The starting design was a nanobody directed at a thioredoxin family protein from Bacteroidota.

Target sequence: MGDKTEPLLLLDFQATWCEPCKWSEPVMEQVLRHFGDRIVLEKIDIDKFPERAREFHVLSVPTFVLLRDGKEIWRYRGFDSAPAMIRMMEPLLSV

Starting nanobody: DVQLVESGGGLVQPGGSLRLSCAASGDISGIKRMGWYRQAPGKQRELVATINNSGITNYADSVKGRFTISRDNAKNTVYLQMNSLRPEDTAVYYCNAIKRESPYIRRAYWGQGTLVTVSS

Modelled complex:
Amino acid sequence: MGDKTEPLLLLDFQATWCEPCKWSEPVMEQVLRHFGDRIVLEKIDIDKFPERAREFHVLSVPTFVLLRDGKEIWRYRGFDSAPAMIRMMEPLLSV
Amino acid sequence: DVQLVESGGGLVQPGGSLRLSCAASGDISGIKRMGWYRQAPGKQRELVATINNSGITNYADSVKGRFTISRDNAKNTVYLQMNSLRPEDTAVYYCNAIKRESPYIRRAYWGQGTLVTVSS
């Protein structure tokens, strides 16, 4: 049912002083290519938008938060290889 | 957790000086950098100065030559010496620490802020 699927929102909390955030970029590019139109990424700088970080209780970066209909269904602090990230996320995007 | 406590803010005339202090306590192992940010009313919070574990400093262009950051490792305290103060330096000054929690995770800690007012 591809024509009925709304993309999920993946929040990518980051900061300019966060070296691992930069290292995660090529990994997350691969993750986004795998899921295609099923997810949309929104990068959030926690220094520019501290209220957004507070809302989601984000204390460390990078932190990824996956939302369905505005509700958090998954999060991950840091990052792992693209296959590992995809393995974690695939079941969530199948439902 | 890391607790940061600032002190030394206040009212000062243009051309005057203040020295801010920030004491760090708690689980301070893994702190890689400490520094100062400031936020003036209606403006975004901006970086002022940083000092890393090797003593390397960095300054915003607007404060170079007037402000000096330093550290006392025995007391886990950083200082901001502010000279030749101007009205545009008026802001709440926040102490900040960046902690390495793992190779792939960084966390920022903030103090409560100390107000600096520069006016006649």

All structures and binding effects described here were computed rather than measured. Residues are numbered sequentially along each chain, not by an antibody scheme.

The nanobody sat on the target through its third binding loop, CDR3. Its Ile98 and Ala108 rested against the target's Trp17. Its Arg106 lay across Trp17, Cys18 and Pro20, formed a salt bridge with Glu19, and made a backbone hydrogen bond with Val61. Nearby, the binder's Tyr104 touched the target's Trp23 and Phe79, Ile105 met Arg77 and Gly78, Arg107 lay against Leu59 and Ser60, and Glu101 paired with Arg77.

## Alanine 108 to isoleucine

The mutant carrying alanine 108 to isoleucine was predicted to far outperform the starting design. Alanine had reached only the target's Trp17. Isoleucine also packed against Leu59 and Ser60 and made a backbone hydrogen bond with Leu59, suggesting that the larger hydrophobic side chain filled vacant space and settled the loop.

Elsewhere, the binder's framework Tyr37 met the target's Asp47, Tyr104 left Trp23, and Arg107 drew away from Leu59 and Ser60. The binder's Arg45 and Arg107 came near the like charges of the target's Arg54 and Arg77, respectively. This mutant became the best design so far.

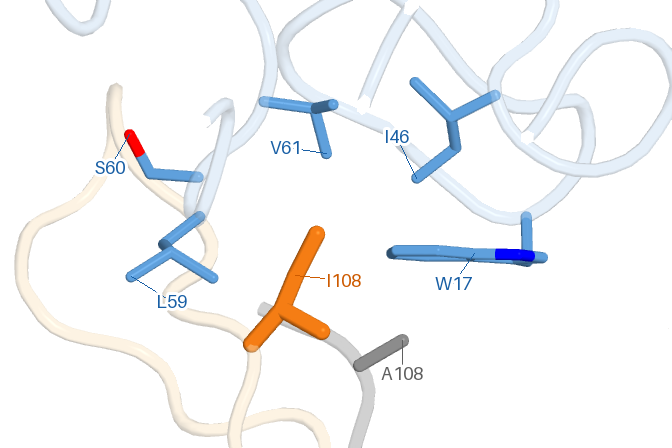
Alanine 108 to isoleucine, with the old side chain gray, the new one orange, and target residues Trp17, Ile46, Leu59, Ser60 and Val61 blue. In every panel, a dashed line is a polar contact in that particular model; the description keeps to bonds found in a majority of the models.

## Isoleucine 105 to proline

Changing isoleucine 105 to proline gave much worse predicted binding. Isoleucine had lain against the target's Arg77 and Gly78, whereas proline met Leu32 and Arg33 of the target in a different pose. Proline restricts the backbone and may have disrupted the loop shape that suited the original site.

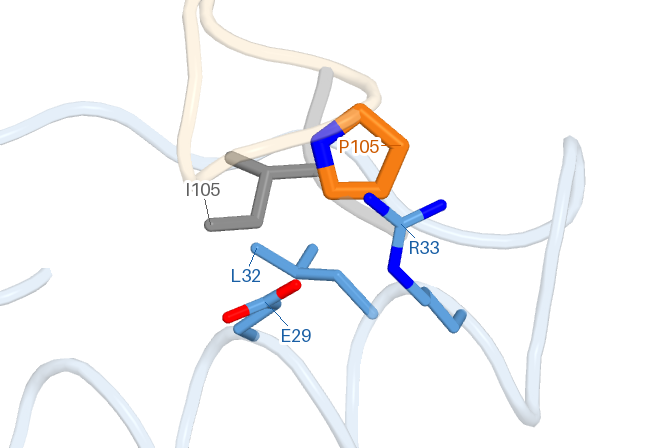
Isoleucine 105 to proline near target Glu29, Leu32 and Arg33, with the old binder laid onto the new pose.

## Isoleucine 108 to threonine

With isoleucine 108 changed to threonine, predicted affinity fell sharply. Isoleucine had packed against the target's Trp17, Leu59 and Ser60, but the mutant could not be placed reliably. Threonine is also branched, yet smaller and polar, which plausibly suited this largely hydrophobic spot poorly.

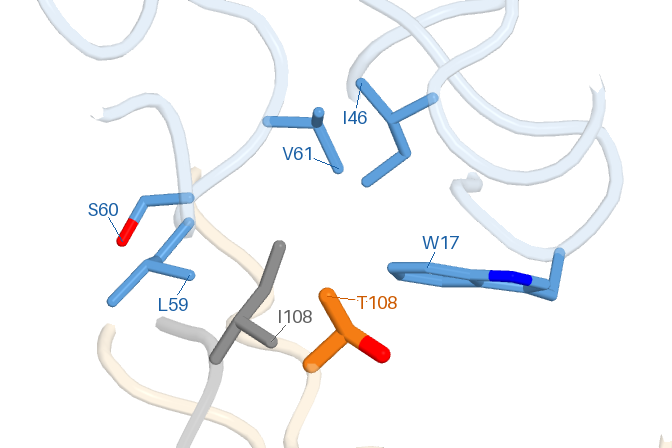
Isoleucine 108 to threonine, with target Trp17, Leu59 and Ser60.

## Arginine 107 to tryptophan

The arginine 107 to tryptophan mutant was modelled to engage the target far less strongly than the best design so far. Tryptophan removed the like charge beside the target's Arg77 and packed against Leu59, Ser60 and Arg77. However, the binder's Glu101 lost its salt bridge with Arg77, so the bulky ring may have disturbed more than it added.

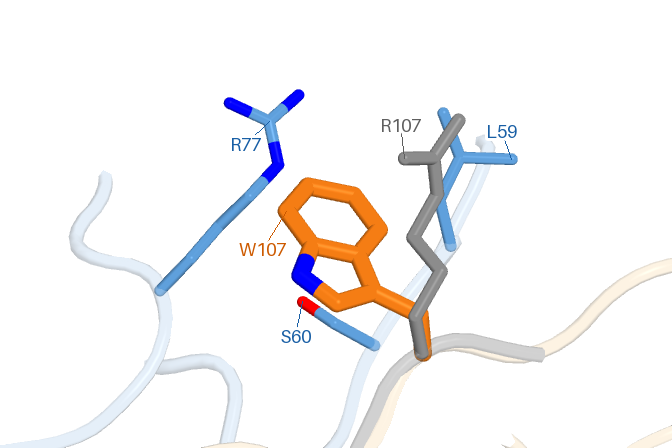
Arginine 107 to tryptophan, with target Leu59, Ser60 and Arg77.

## Arginine 107 to tyrosine

Mutating arginine 107 to tyrosine gave a binder expected to associate much less readily. It too removed the positive charge near the target's Arg77, but no dependable pose emerged. Together with tryptophan, this suggested that an aromatic ring fitted badly here.

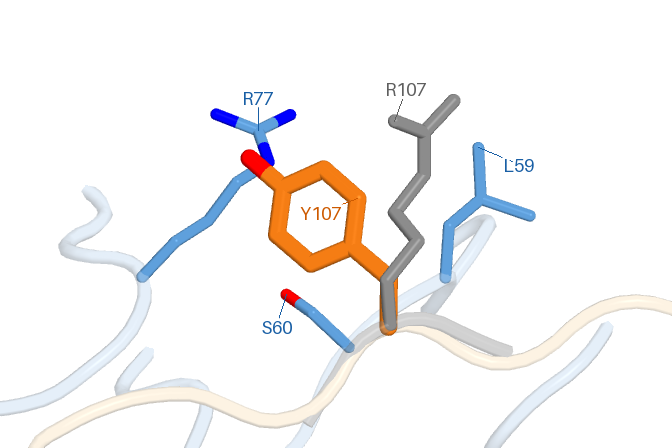
Arginine 107 to tyrosine, with target Leu59, Ser60 and Arg77.

## Glutamate 101 to serine

For glutamate 101 to serine, the computed verdict was a large loss of binding. Glutamate had formed a salt bridge with the target's Arg77, which a short, neutral serine cannot do. The mutant's placement was uncertain, so the importance of that pairing remained an inference.

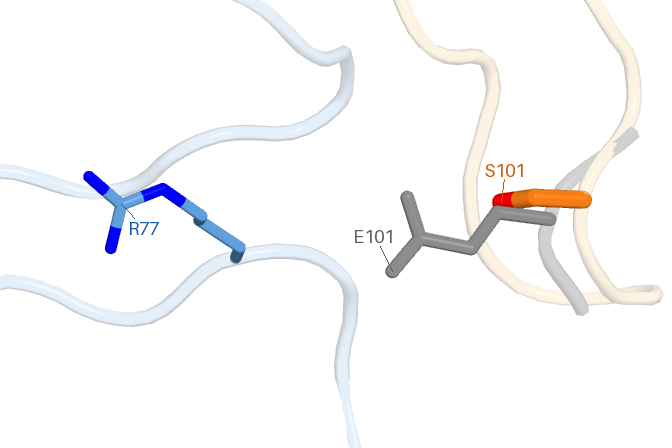
Glutamate 101 to serine, with target Arg77.

## Tyrosine 104 to leucine

The binder carrying tyrosine 104 to leucine was predicted to underperform the best design so far. Leucine kept tyrosine's contact with the target's Phe79 and added Trp23, while the binder's Arg33 gained a salt bridge with Asp47. These gains did not explain the decline, though a flat aromatic ring may have suited Phe79 better.

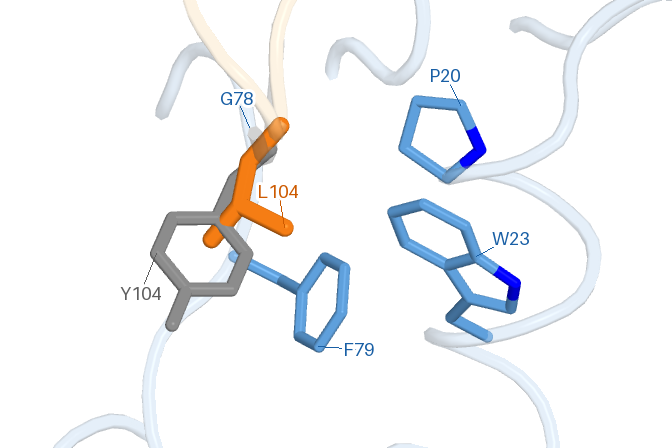
Tyrosine 104 to leucine, with target Pro20, Trp23, Gly78 and Phe79.

## Arginine 106 to glycine

The arginine 106 to glycine mutant bound far worse in the prediction. Arginine had paired with the target's Glu19, packed against Pro20 and made a backbone hydrogen bond with Val61. With glycine, no pose could be trusted. Removing the side chain probably both emptied the site and loosened the loop.

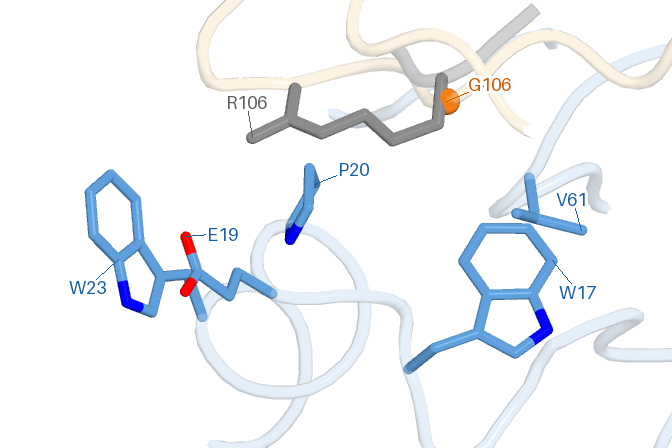
Arginine 106 to glycine, with target Glu19, Pro20 and Val61.

## Arginine 106 to leucine

When arginine 106 was changed to leucine, predicted affinity rose. Leucine gave up the salt bridge with the target's Glu19, but kept Pro20 and the Val61 backbone hydrogen bond and added packing against Trp17 and Cys18. The binder's Arg100 took over the pairing with Glu19, and Ile105 reached Ser60.

This site apparently favored a well-fitted hydrophobic side chain, with a neighbor able to supply the charge. The mutant, now carrying both Ile108 and Leu106, became the best design so far.

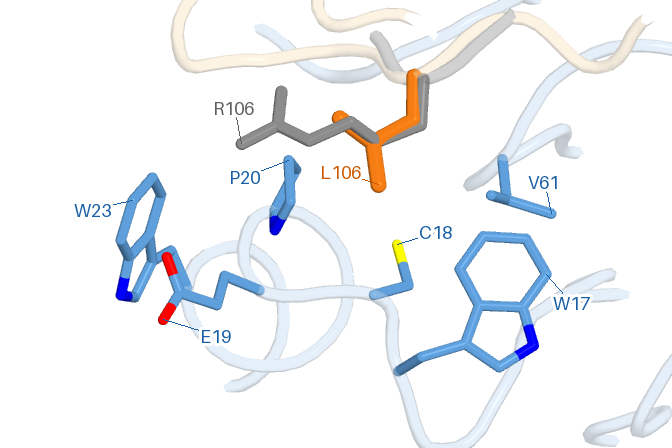
Arginine 106 to leucine, with target Trp17, Cys18, Glu19, Pro20 and Val61.

## Leucine 106 to isoleucine

The leucine 106 to isoleucine mutant was computed to engage the target far less strongly. Both residues packed against the target's Trp17, Cys18 and Pro20 and hydrogen-bonded to the Val61 backbone, so the contacts offered no explanation. Isoleucine branches closer to the backbone, which may have strained the fit.

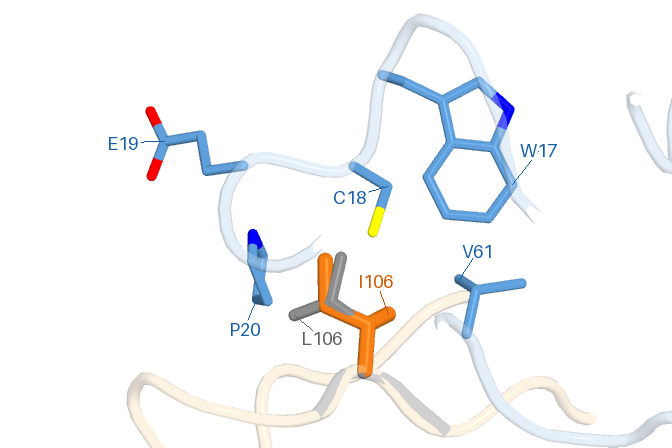
Leucine 106 to isoleucine, with target Trp17, Cys18, Pro20 and Val61.

## Isoleucine 108 to tryptophan

With isoleucine 108 replaced by tryptophan, the binder was expected to associate much less readily. Isoleucine by now touched the target's Val61 as well as Trp17, Leu59 and Ser60. Tryptophan kept the Leu59 backbone hydrogen bond and reached Ile46 and Val58, but lost Trp17. The binder's framework Gln44 also left the target's Pro50. The ring was probably too large to sit where isoleucine had.

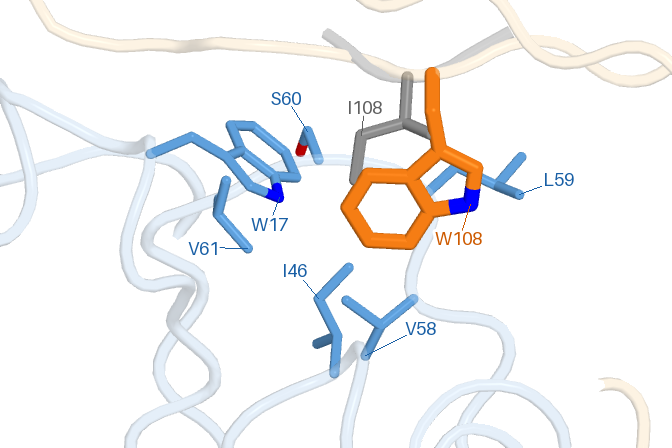
Isoleucine 108 to tryptophan, with target Trp17, Ile46, Val58, Leu59, Ser60 and Val61.

## Arginine 107 to glutamine

For arginine 107 to glutamine, the computed verdict was little change in binding. Arginine had only grazed the target's Leu59 and Ser60. Glutamine hydrogen-bonded to Arg77 and the Leu59 backbone, but the binder's Ile105 lost Ser60 and its Ile108 lost Val61, perhaps offsetting the gain. The position seemed to tolerate a flexible polar residue without needing a charge. Arg107 was retained.

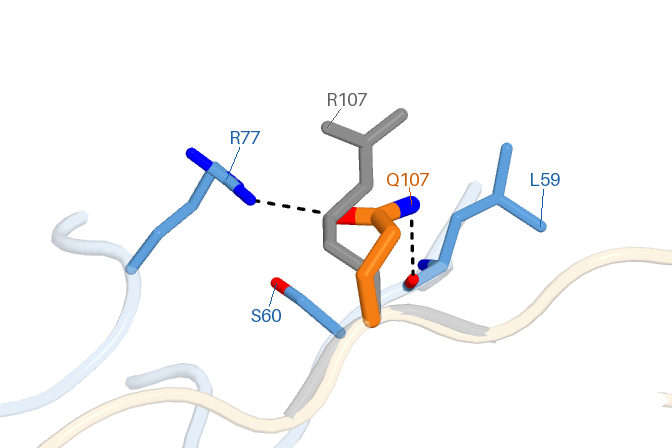
Arginine 107 to glutamine, with target Leu59, Ser60 and Arg77.

## Tyrosine 104 to isoleucine

The mutant carrying tyrosine 104 to isoleucine was predicted to fall far short of the best design so far. Isoleucine still touched the target's Phe79, but the binder's Tyr37, Gln44 and Ile105 lost their packing against Asp47, Pro50 and Ser60, respectively. As with leucine, a new salt bridge from the binder's Arg33 to Asp47 did not rescue it. Both results pointed to a preference for the aromatic side chain.

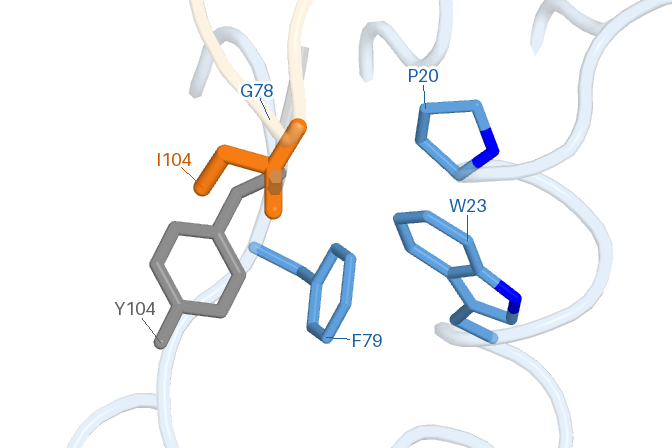
Tyrosine 104 to isoleucine, with target Pro20, Trp23, Gly78 and Phe79.

## Isoleucine 108 to valine

The isoleucine 108 to valine mutant bound much worse in the model. Valine kept the packing and backbone hydrogen bond with the target's Leu59, but lost Trp17, Ser60 and Val61. Just one carbon smaller, it seemed unable to span the site, so the backbone bond alone was apparently insufficient.

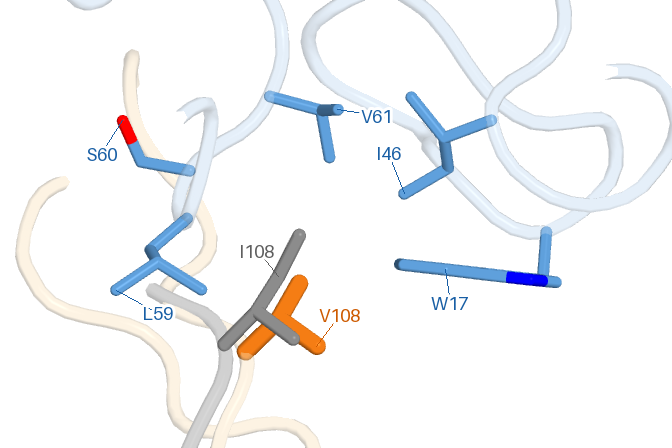
Isoleucine 108 to valine, with target Trp17, Leu59, Ser60 and Val61.

## Leucine 106 to alanine

On changing leucine 106 to alanine, predicted affinity dropped steeply. The backbone hydrogen bond with the target's Val61 survived, but packing against Trp17, Cys18 and Pro20 vanished. New polar contacts, from the binder's Arg33 to Asp47 and from its Tyr104 backbone to Phe79, apparently could not replace that hydrophobic fit.

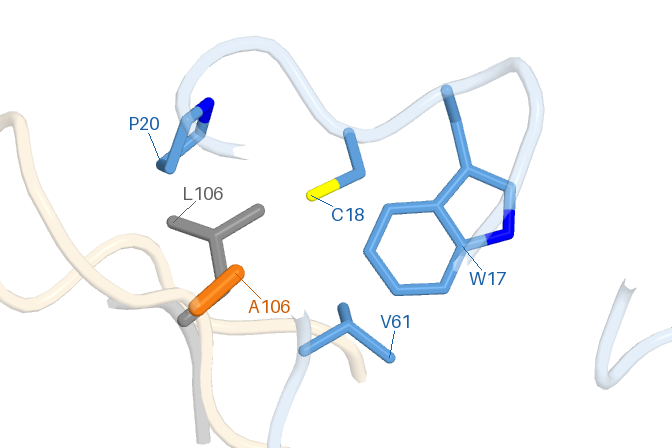
Leucine 106 to alanine, with target Trp17, Cys18, Pro20 and Val61.

## Arginine 33 to lysine

The arginine 33 to lysine mutant, altered in the binder's CDR1 loop, was predicted to engage the target less strongly. Both side chains packed against the target's Trp17, leaving the difference unexplained by contacts. Arginine's flat guanidinium group may have lain against the ring better than lysine's amine.

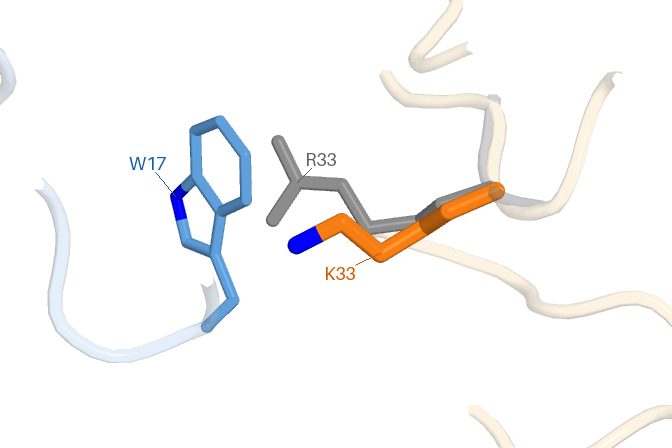
Arginine 33 to lysine, with target Trp17.

## Isoleucine 98 to tryptophan

Mutating isoleucine 98 to tryptophan gave a binder expected to associate far less readily. Isoleucine had touched only the target's Trp17, while tryptophan also reached Ile46, Leu59, Ser60 and Val61. Yet the binder's Tyr37 lost its hydrogen bond and packing with Asp47, and Gln44 left Pro50. The added bulk may have pushed the framework away from the target.

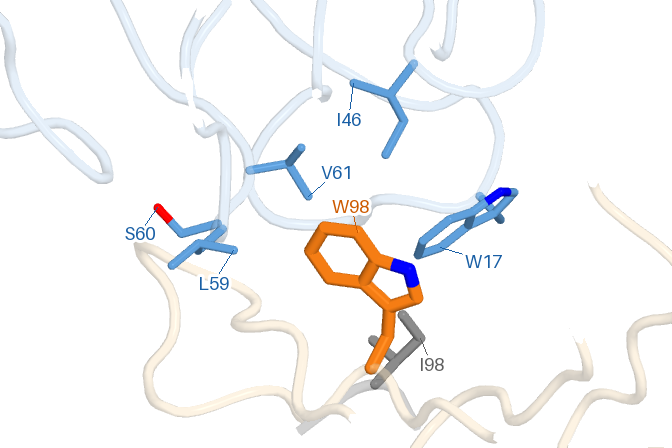
Isoleucine 98 to tryptophan, with target Trp17, Ile46, Leu59, Ser60 and Val61.

## Isoleucine 98 to tyrosine

For isoleucine 98 to tyrosine, the computed verdict was much weaker binding. Tyrosine kept the target's Trp17 and added Ile46 and Val61, but the binder's Ile108 lost Trp17. The framework contacts also shifted, with Tyr37 packing against Pro50 instead of Asp47 and Gln44 leaving Pro50. Like tryptophan, this ring seemed to gain contacts at its neighbors' expense.

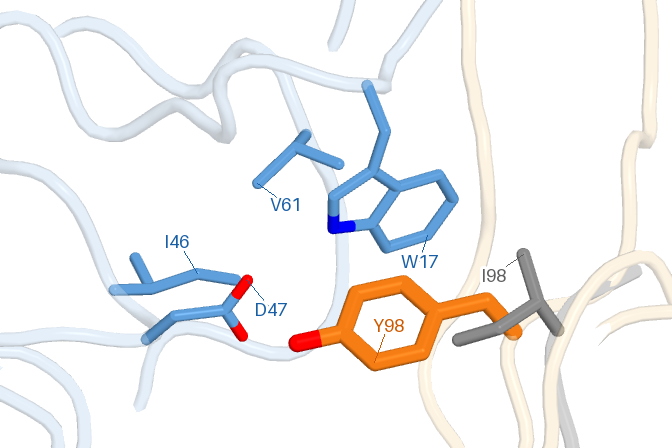
Isoleucine 98 to tyrosine, with target Trp17, Ile46, Asp47 and Val61.

## The final design

The best design overall combined alanine 108 to isoleucine with arginine 106 to leucine. It was predicted to bind far better than the starting nanobody, with a confidently modelled interface.

Final nanobody: DVQLVESGGGLVQPGGSLRLSCAASGDISGIKRMGWYRQAPGKQRELVATINNSGITNYADSVKGRFTISRDNAKNTVYLQMNSLRPEDTAVYYCNAIKRESPYILRIYWGQGTLVTVSS

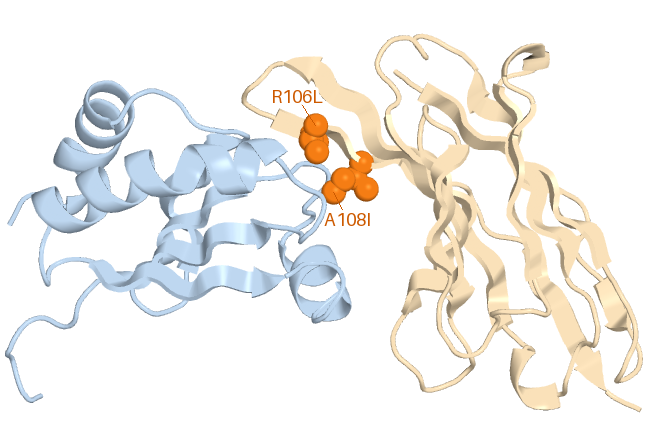
The whole final complex, with the target pale blue, the binder pale orange, and the side chains that differ from the start as orange spheres.

## What this target wants

The predictions favored closely fitted hydrophobic side chains around the target's Trp17. In the binder, these were leucine at 106, against Cys18 and Pro20, and isoleucine at 108, against Leu59, Ser60 and Val61, with backbone hydrogen bonds to Val61 and Leu59, respectively. Compact Ile98 and Arg33 completed the packing on Trp17.

Around this core, they favored the binder's aromatic Tyr104 against the target's Phe79, Ile105 against Arg77 and Gly78, and a flexible polar residue at 107. Glutamate was preferred to serine at 101, although its salt bridge was not among the final contacts. The binder's Arg100 paired with the target's Glu19, and framework Tyr37, Gln44 and Arg45 met the patch around Asp47 and Pro50, though none of these binder positions was mutated.

The predictions disfavored large rings at 98, 107 and 108, smaller side chains at 106 and 108, proline at 105, and aliphatic replacements at 104. Even conservative swaps at 33, 106 and 108 lowered predicted binding. Exact shape appeared to matter more than added contacts, especially when those contacts displaced existing ones.